# Reading the interface of a minibinder against a DUF2203 protein, mutant by mutant

The target is a DUF2203 domain-containing protein from Chloroflexota: MPLSREFTLEEARAALRLVRDAVVELQATQRDLRAVKAQINTIGRIHLNNGVVREREMRDLRAEQRRLGEDAQRLIRAITSGGAEIKGIDDGLIDFPTTIGGVPAYWCWRAGEDEIDWWHPRSTGFSGRRPVTEV

The starting design is a 74-residue minibinder: SDREREIARLVREANRYIRRLRREFGSPDNQLLAFLLSILEDEAANAGSPEPVRKVLRPLDGLEPREARKAAAQ

Here is the predicted structure of the unmutated complex.
Amino acid sequence: MPLSREFTLEEARAALRLVRDAVVELQATQRDLRAVKAQINTIGRIHLNNGVVREREMRDLRAEQRRLGEDAQRLIRAITSGGAEIKGIDDGLIDFPTTIGGVPAYWCWRAGEDEIDWWHPRSTGFSGRRPVTEV
Amino acid sequence: SDREREIARLVREANRYIRRLRREFGSPDNQLLAFLLSILEDEAANAGSPEPVRKVLRPLDGLEPREARKAAAQ
């Protein structure tokens, strides 16, 4: 298809309600991946006297890393399948494509905000956010 | 030359992984792409052979097949 799906504000708000729990879960999954990665790196730097214990612990951590990676990929697909775009995982930054005044733009939501209340031109990104009341 | 062959191999491997990610996730933003690539790197490490993936990803920031050929010609 030559064009991505576009959203009215109300369509974007409805779509957000369907995916916002998945966004929160993805944020948690990324934090858990970061923690598991840190544990793997720490064990790699520590010289343990019991190689059997270290080998078993490392195997368990890598299995958890794999499970979390699979979960992250599944969550990303769930969020993006309806047309939402993930612009940041740490801050839960989600954009919904639109056109405002003939200009490609996004309805913009960040995790922690109650509703989609902002938009920005594609060219400015998040830093150029404007209230939806200015549409 | 050996250098030209190494660059071509790395570009092919990087393009293969990028195309896989794009098939699975559309055309993800750079931040999302970086996250998904890190997950693939972790998967390669878990499979017991992380070196080829790390080697391919590390030196190819910004390289495309056209740019790789241009760089090799200089």

The site on the target is mostly helical. One stretch supplies L26, Q30, L33 and K37, and another runs from R62 through Q65, R66, G69, E70, A72 and Q73 to I76. Alongside them are a strand (I86, K87, G88) and a loop (I89, D90). The starting binder faces this surface mainly with its second helix.

Keep in mind that all the structures and binding effects here are computed, and none has been measured at the bench. Each mutant is made from the best design so far and compared with it.

## 1. P52E

The predicted effect of P52E on binding, relative to the starting design, is to improve it. Position 52 is in the binder's third helix, and neither the proline nor the new glutamate holds a steady contact with the target in this comparison, so the contacts don't explain the gain. Glutamate is generally easier to fit into a helix than proline, and it adds a negative charge, either of which might help. P52E is carried forward.

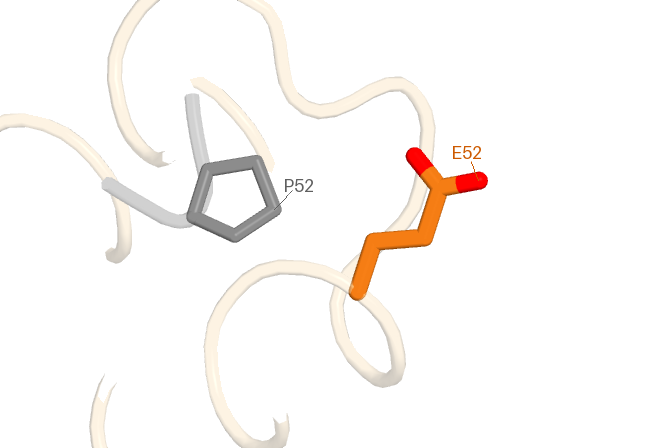
P52E, with the old binder laid onto the new pose, the old side chain in gray and the new one in orange; target residues, blue in close-ups, are too distant to be drawn here. Only one of the repeated predictions is pictured each time, with dashes for its possible hydrogen bonds; some don't hold up in repeat predictions, and the text doesn't count them.

## 2. L32I

With L32I in place, predicted binding is weaker than for the best design so far. The binder's L32, on the second helix, rests against target I76 and I86, while the isoleucine mutant cannot be placed on the target with confidence.

The two side chains have the same size and similar hydrophobicity, so the likely issue is shape. Isoleucine branches right next to the backbone, which moves its bulk and suits a helix a little less well. The leucine stays.

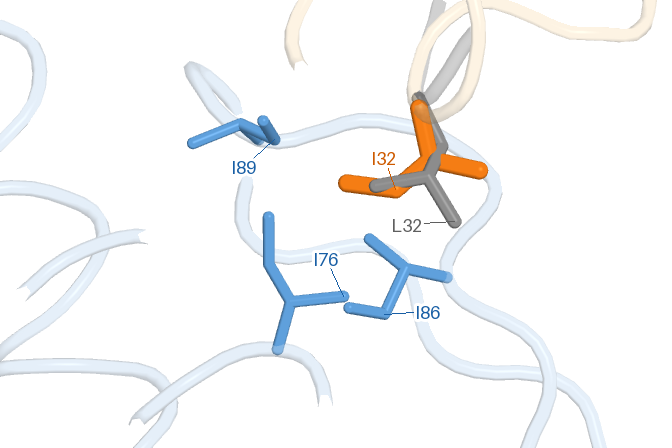
L32I on the binder, with target residues I76, I86 and I89.

## 3. D42Y

Computed affinity after D42Y stands far below that of the best design so far. The binder's D42, further along the second helix, forms a salt bridge with target K37 and lies against target Q65. With tyrosine there, no reliable bound arrangement emerges.

Tyrosine removes the negative charge and brings a large ring into a polar spot. Either could be responsible, and this mutant alone can't separate them. It is set aside.

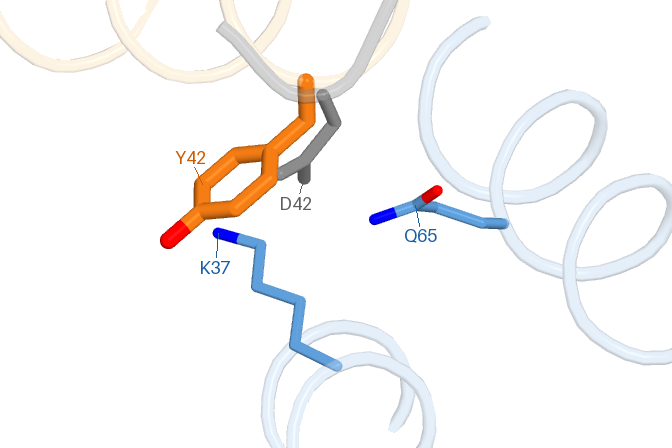
D42Y, shown beside K37 and Q65 of the target.

## 4. F35V

The F35V mutant is predicted to bind much less tightly than the best design so far. From the second helix, the binder's F35 reaches in among target Q30, L33, A72, I76 and I89, a largely hydrophobic pocket. The valine mutant has no well-defined position on the target.

Valine is hydrophobic too, but it is much shorter, and probably leaves empty most of the space that the ring fills. Phenylalanine is retained.

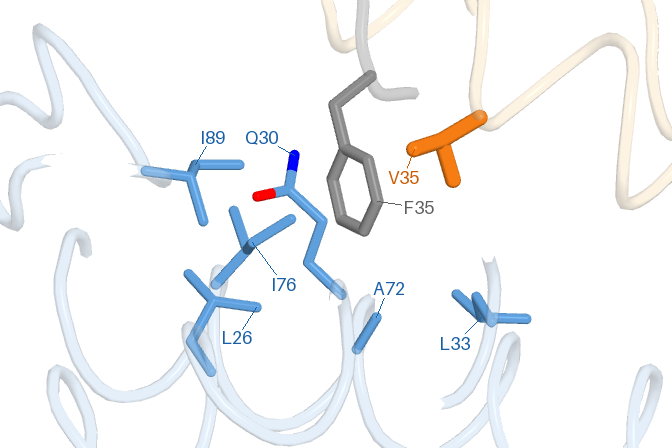
The F35V mutant laid onto the earlier design's pose, with target L26, Q30, L33, A72, I76 and I89.

## 5. V56I

For V56I, the computed verdict is inconsequential: it ranks about level with the best design so far. Position 56 is in the binder's third helix, and neither valine nor isoleucine makes lasting contact with the target. One extra carbon on a similar side chain, outside the contact surface, plausibly changes very little. The mutation is not carried forward.

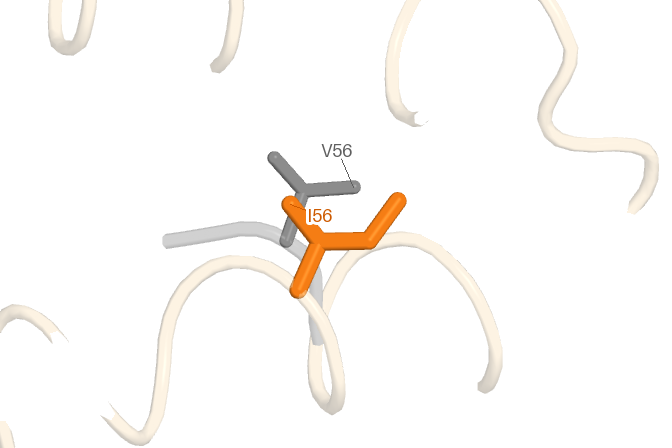
V56I, with no target residue near enough to be drawn.

## 6. F35W

As a variant of the best design so far, F35W is predicted to be a far weaker binder. Phenylalanine sits in the pocket around target L33, A72, I76 and I89, whereas tryptophan leaves the structure of the complex uncertain.

Tryptophan keeps the aromatic character, so that alone is not enough. With the smaller valine also doing poorly, my reading is that the pocket needs filling but has little room for a second ring. The binder keeps F35.

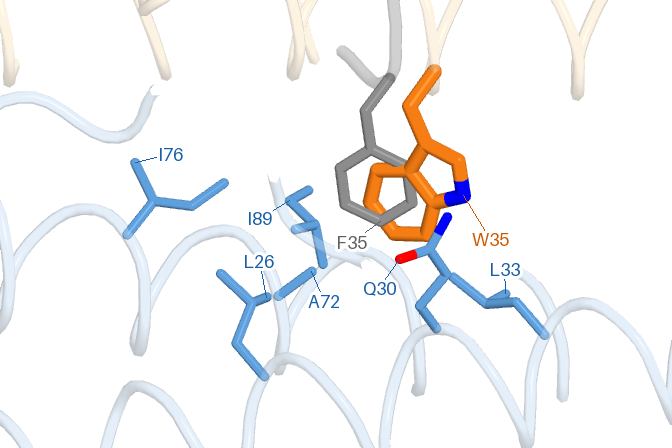
F35W, surrounded by target L26, Q30, L33, A72, I76 and I89.

## 7. D42L

What D42L does to modelled binding, relative to the best design so far, is reduce it sharply. The aspartate pairs with target K37 and touches target Q65, and the leucine mutant gives no trustworthy complex to compare with that.

Leucine is much closer to aspartate in size than tyrosine is, and it is a good helix former. Bulk alone therefore looks a less likely explanation than the loss of a charged, polar partner for the lysine. The aspartate stays.

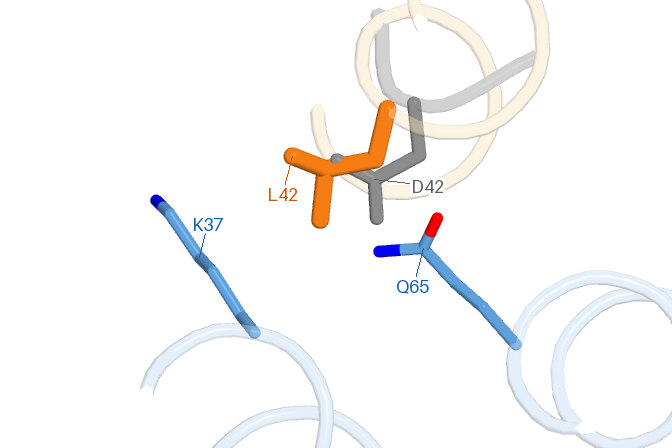
D42L, with the target's K37 and Q65.

## 8. F35H

With F35H in place, binding is expected to be far weaker than for the best design so far. The phenyl ring lies against the hydrophobic lining of the target pocket, including L33, I76 and I89, but the histidine mutant doesn't settle into a dependable binding mode.

Histidine offers a flat ring, though a smaller and much more polar one. Burying its nitrogens among aliphatic side chains would probably cost hydrogen bonds to water with little in return. The mutation is dropped.

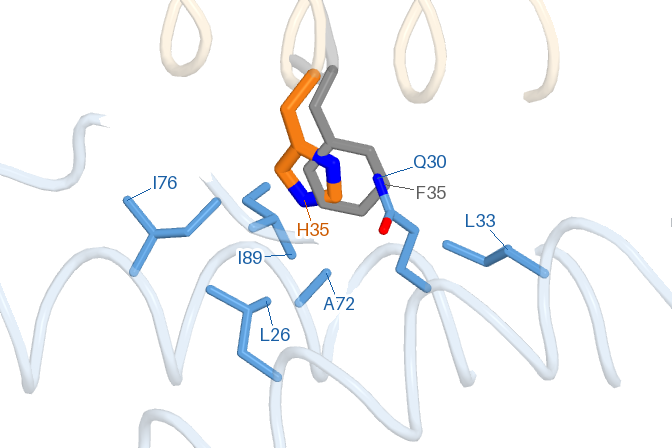
The F35H mutant overlaid on the earlier design's pose, with target L26, Q30, L33, A72, I76 and I89.

## 9. D42S

Predicted affinity after D42S stands below that of the best design so far. Serine has no charge with which to replace the salt bridge to target K37, and the mutant's placement is too uncertain to read new contacts from.

The loss is smaller than with tyrosine or leucine. One interpretation fits all three: a small polar group is less out of place beside target K37 and Q65 than a larger, more hydrophobic one, but a carboxylate suits them best. The binder keeps D42.

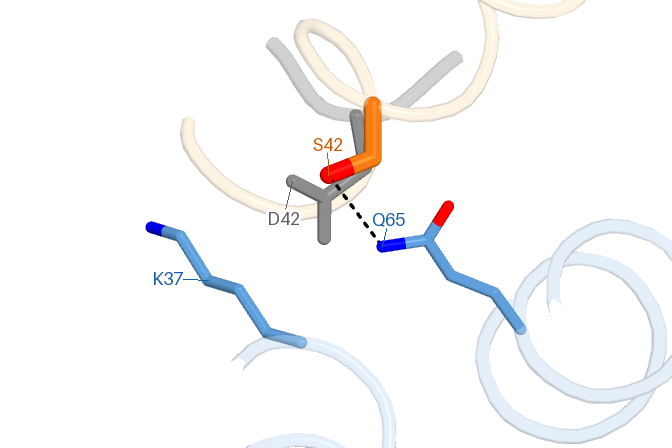
D42S, next to target residues K37 and Q65.

## 10. Q31L

The Q31L mutant is modelled as binding much less tightly than the best design so far. The binder's Q31 sits early in the second helix, against target G88, where the strand leads into the loop. With leucine, no convincing bound structure is found.

Glycine has no side chain, so the target presents mostly backbone here. A glutamine amide is plausibly a better neighbor for those polar groups than a hydrocarbon tip. Glutamine is retained.

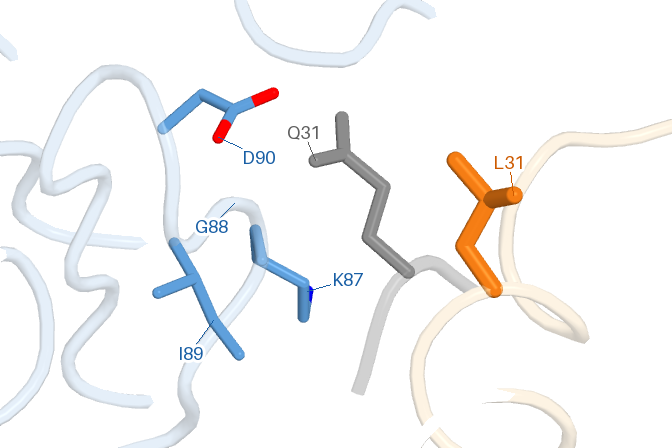
The Q31L mutant laid onto the earlier design's pose, with target K87, G88, I89 and D90.

## 11. Q31D

For Q31D, the predicted verdict against the best design so far is detrimental. Like glutamine, the aspartate touches target G88, and it also makes a hydrogen bond to the backbone of target I89. However, it puts a negative charge close to target D90.

Repulsion may outweigh the hydrogen bond. Since the loss is milder than with leucine, the position seems to prefer a polar side chain, ideally a neutral one. The binder keeps Q31.

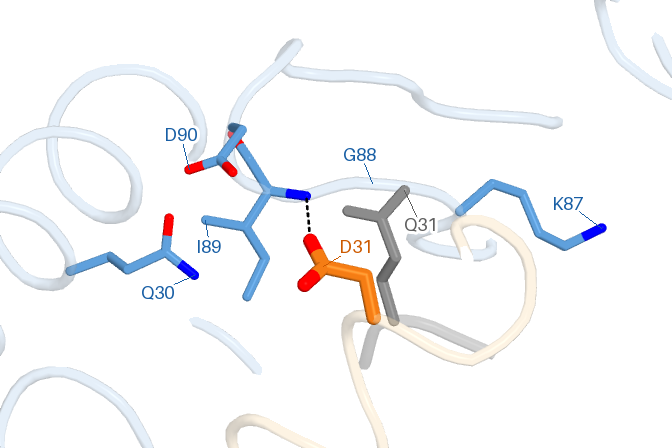
Q31D, with Q30, K87, G88, I89 and D90 of the target.

## 12. E43F

As a variant of the best design so far, E43F is a stronger binder in the predictions. The glutamate, on the binder's second helix, makes a hydrogen bond to target Q73. Phenylalanine gives that up and lies across target R66, G69, E70 and Q73. A backbone hydrogen bond also appears between binder N46 and target R66.

A glycine in a helix leaves a shallow hollow, and the carbon stems of the long side chains around it can cradle a ring. Covering that hollow at target G69 is probably worth more than the old hydrogen bond, and removing an acid near target E70 may help too. E43F is carried forward with P52E.

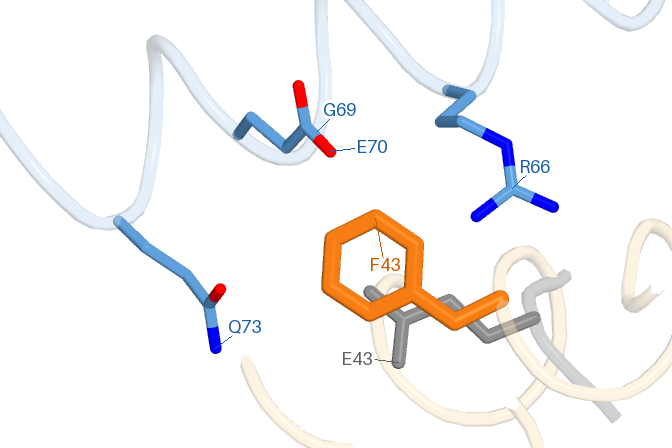
E43F, with target R66, G69, E70 and Q73.

## 13. F35L

The computed effect of F35L, relative to the best design so far, is a large drop in binding. The binder's F35 still occupies the pocket formed by target Q30, L33, A72, I76 and I89, and the leucine mutant cannot be positioned reliably.

Leucine is hydrophobic, fairly large and comfortable in a helix, yet it fares poorly, as valine, tryptophan and histidine do. The pocket appears to want the size, flatness and nonpolar surface of a phenyl ring together. Phenylalanine stays.

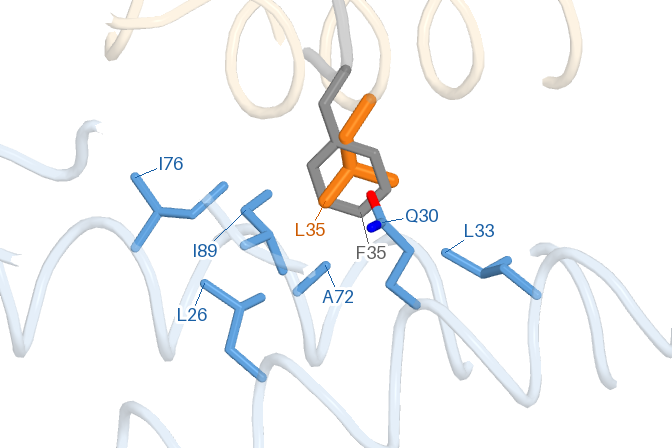
F35L, among target residues L26, Q30, L33, A72, I76 and I89.

## 14. L36E

With L36E in place, modelled binding is stronger than for the best design so far. The leucine, on the binder's second helix, leans on target I76, while the glutamate only grazes it.

Less contact doesn't explain a gain. Position 36 may be exposed enough at the rim to prefer a water-friendly residue, with binder L32 and F35 already covering target I76, but that is an inference. L36E joins P52E and E43F.

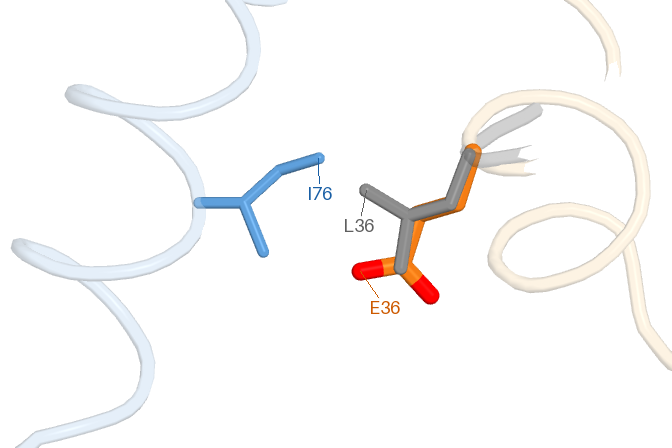
L36E, beside the target's I76.

## 15. I39S

Expected affinity after I39S stands far below that of the best design so far. The binder's I39 lies between F35 and F43 on the same face of the second helix, pressed against target G69 and Q73. The serine mutant yields no clear binding geometry.

Serine is small and polar, so it probably opens a gap in the middle of this hydrophobic stripe, where the target's glycine has no side chain to fill it. Isoleucine is retained.

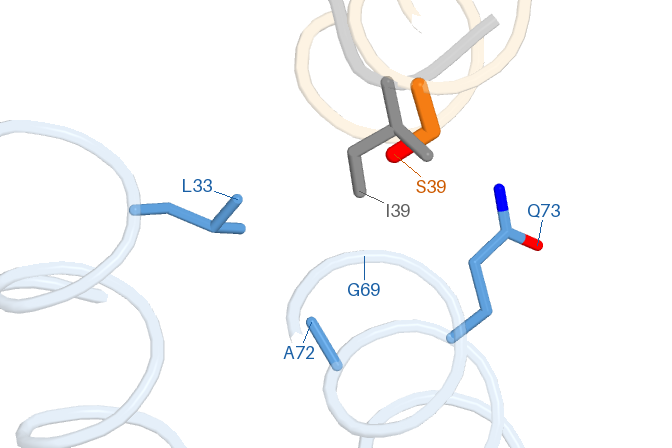
I39S, with target L33, G69, A72 and Q73.

## 16. P59Q

The P59Q mutant is predicted to bind much more tightly than the best design so far. The proline, in the binder's third helix, has no persistent contact with the target, whereas glutamine makes a hydrogen bond to target Q73. Hydrogen bonds also appear from binder Q31 to the backbone of target D90, and from binder D42 to target Q65.

Proline lacks the backbone NH that a helix relies on, so replacing it may regularize the third helix and help the whole binder seat. This mutant can't separate that effect from the new side-chain bond. P59Q is carried forward.

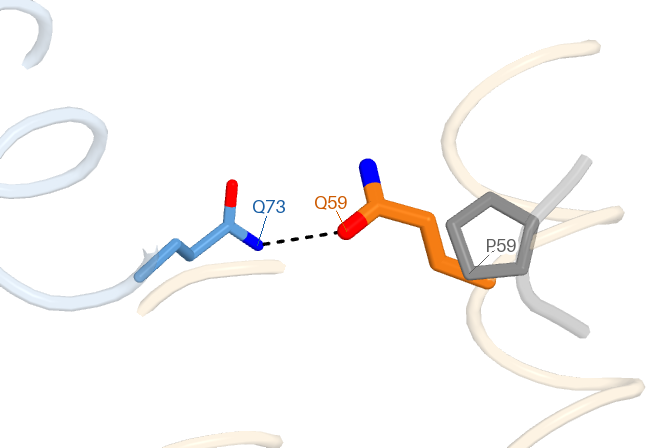
P59Q, with Q73 of the target.

## The resulting design and what the target wants

The best design overall carries L36E/E43F/P52E/P59Q and is predicted to bind far better than the starting design.

Its sequence is: SDREREIARLVREANRYIRRLRREFGSPDNQLLAFELSILEDFAANAGSPEEVRKVLRQLDGLEPREARKAAAQ

Its interface is modelled with confidence. In this complex, binder E52 forms a salt bridge with target R66, a contact that is not seen when P52E is first introduced.

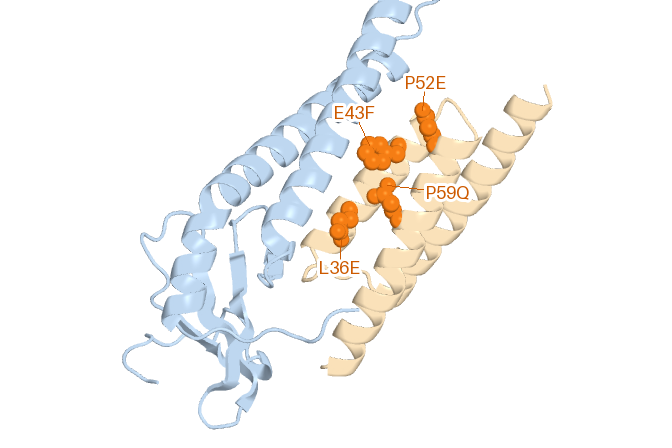
The whole final complex, with the target in pale blue, the binder in pale orange and the side chains that differ from the start as orange spheres.

The predictions favor a hydrophobic stripe of closely fitted side chains along the binder's second helix. That means leucine at 32 against target I76 and I86, phenylalanine at 35 in the pocket around target L33, A72, I76 and I89, and isoleucine at 39 and phenylalanine at 43 over target G69.

At either end of the stripe they favor matched polar groups: a neutral glutamine at 31 for the backbone of the target's loop, and aspartate at 42 for target K37. Binder N46 also hydrogen bonds to target R62, Q65 and R66, though no mutant tests it. Around this core, glutamate is preferred to leucine at binder position 36, and glutamate at 52 and glutamine at 59 are preferred to proline.

The changes to avoid, going by the predictions, are a smaller, larger or more polar residue at binder position 35, serine at 39, isoleucine at 32, loss of the acid at 42, and leucine or aspartate at 31.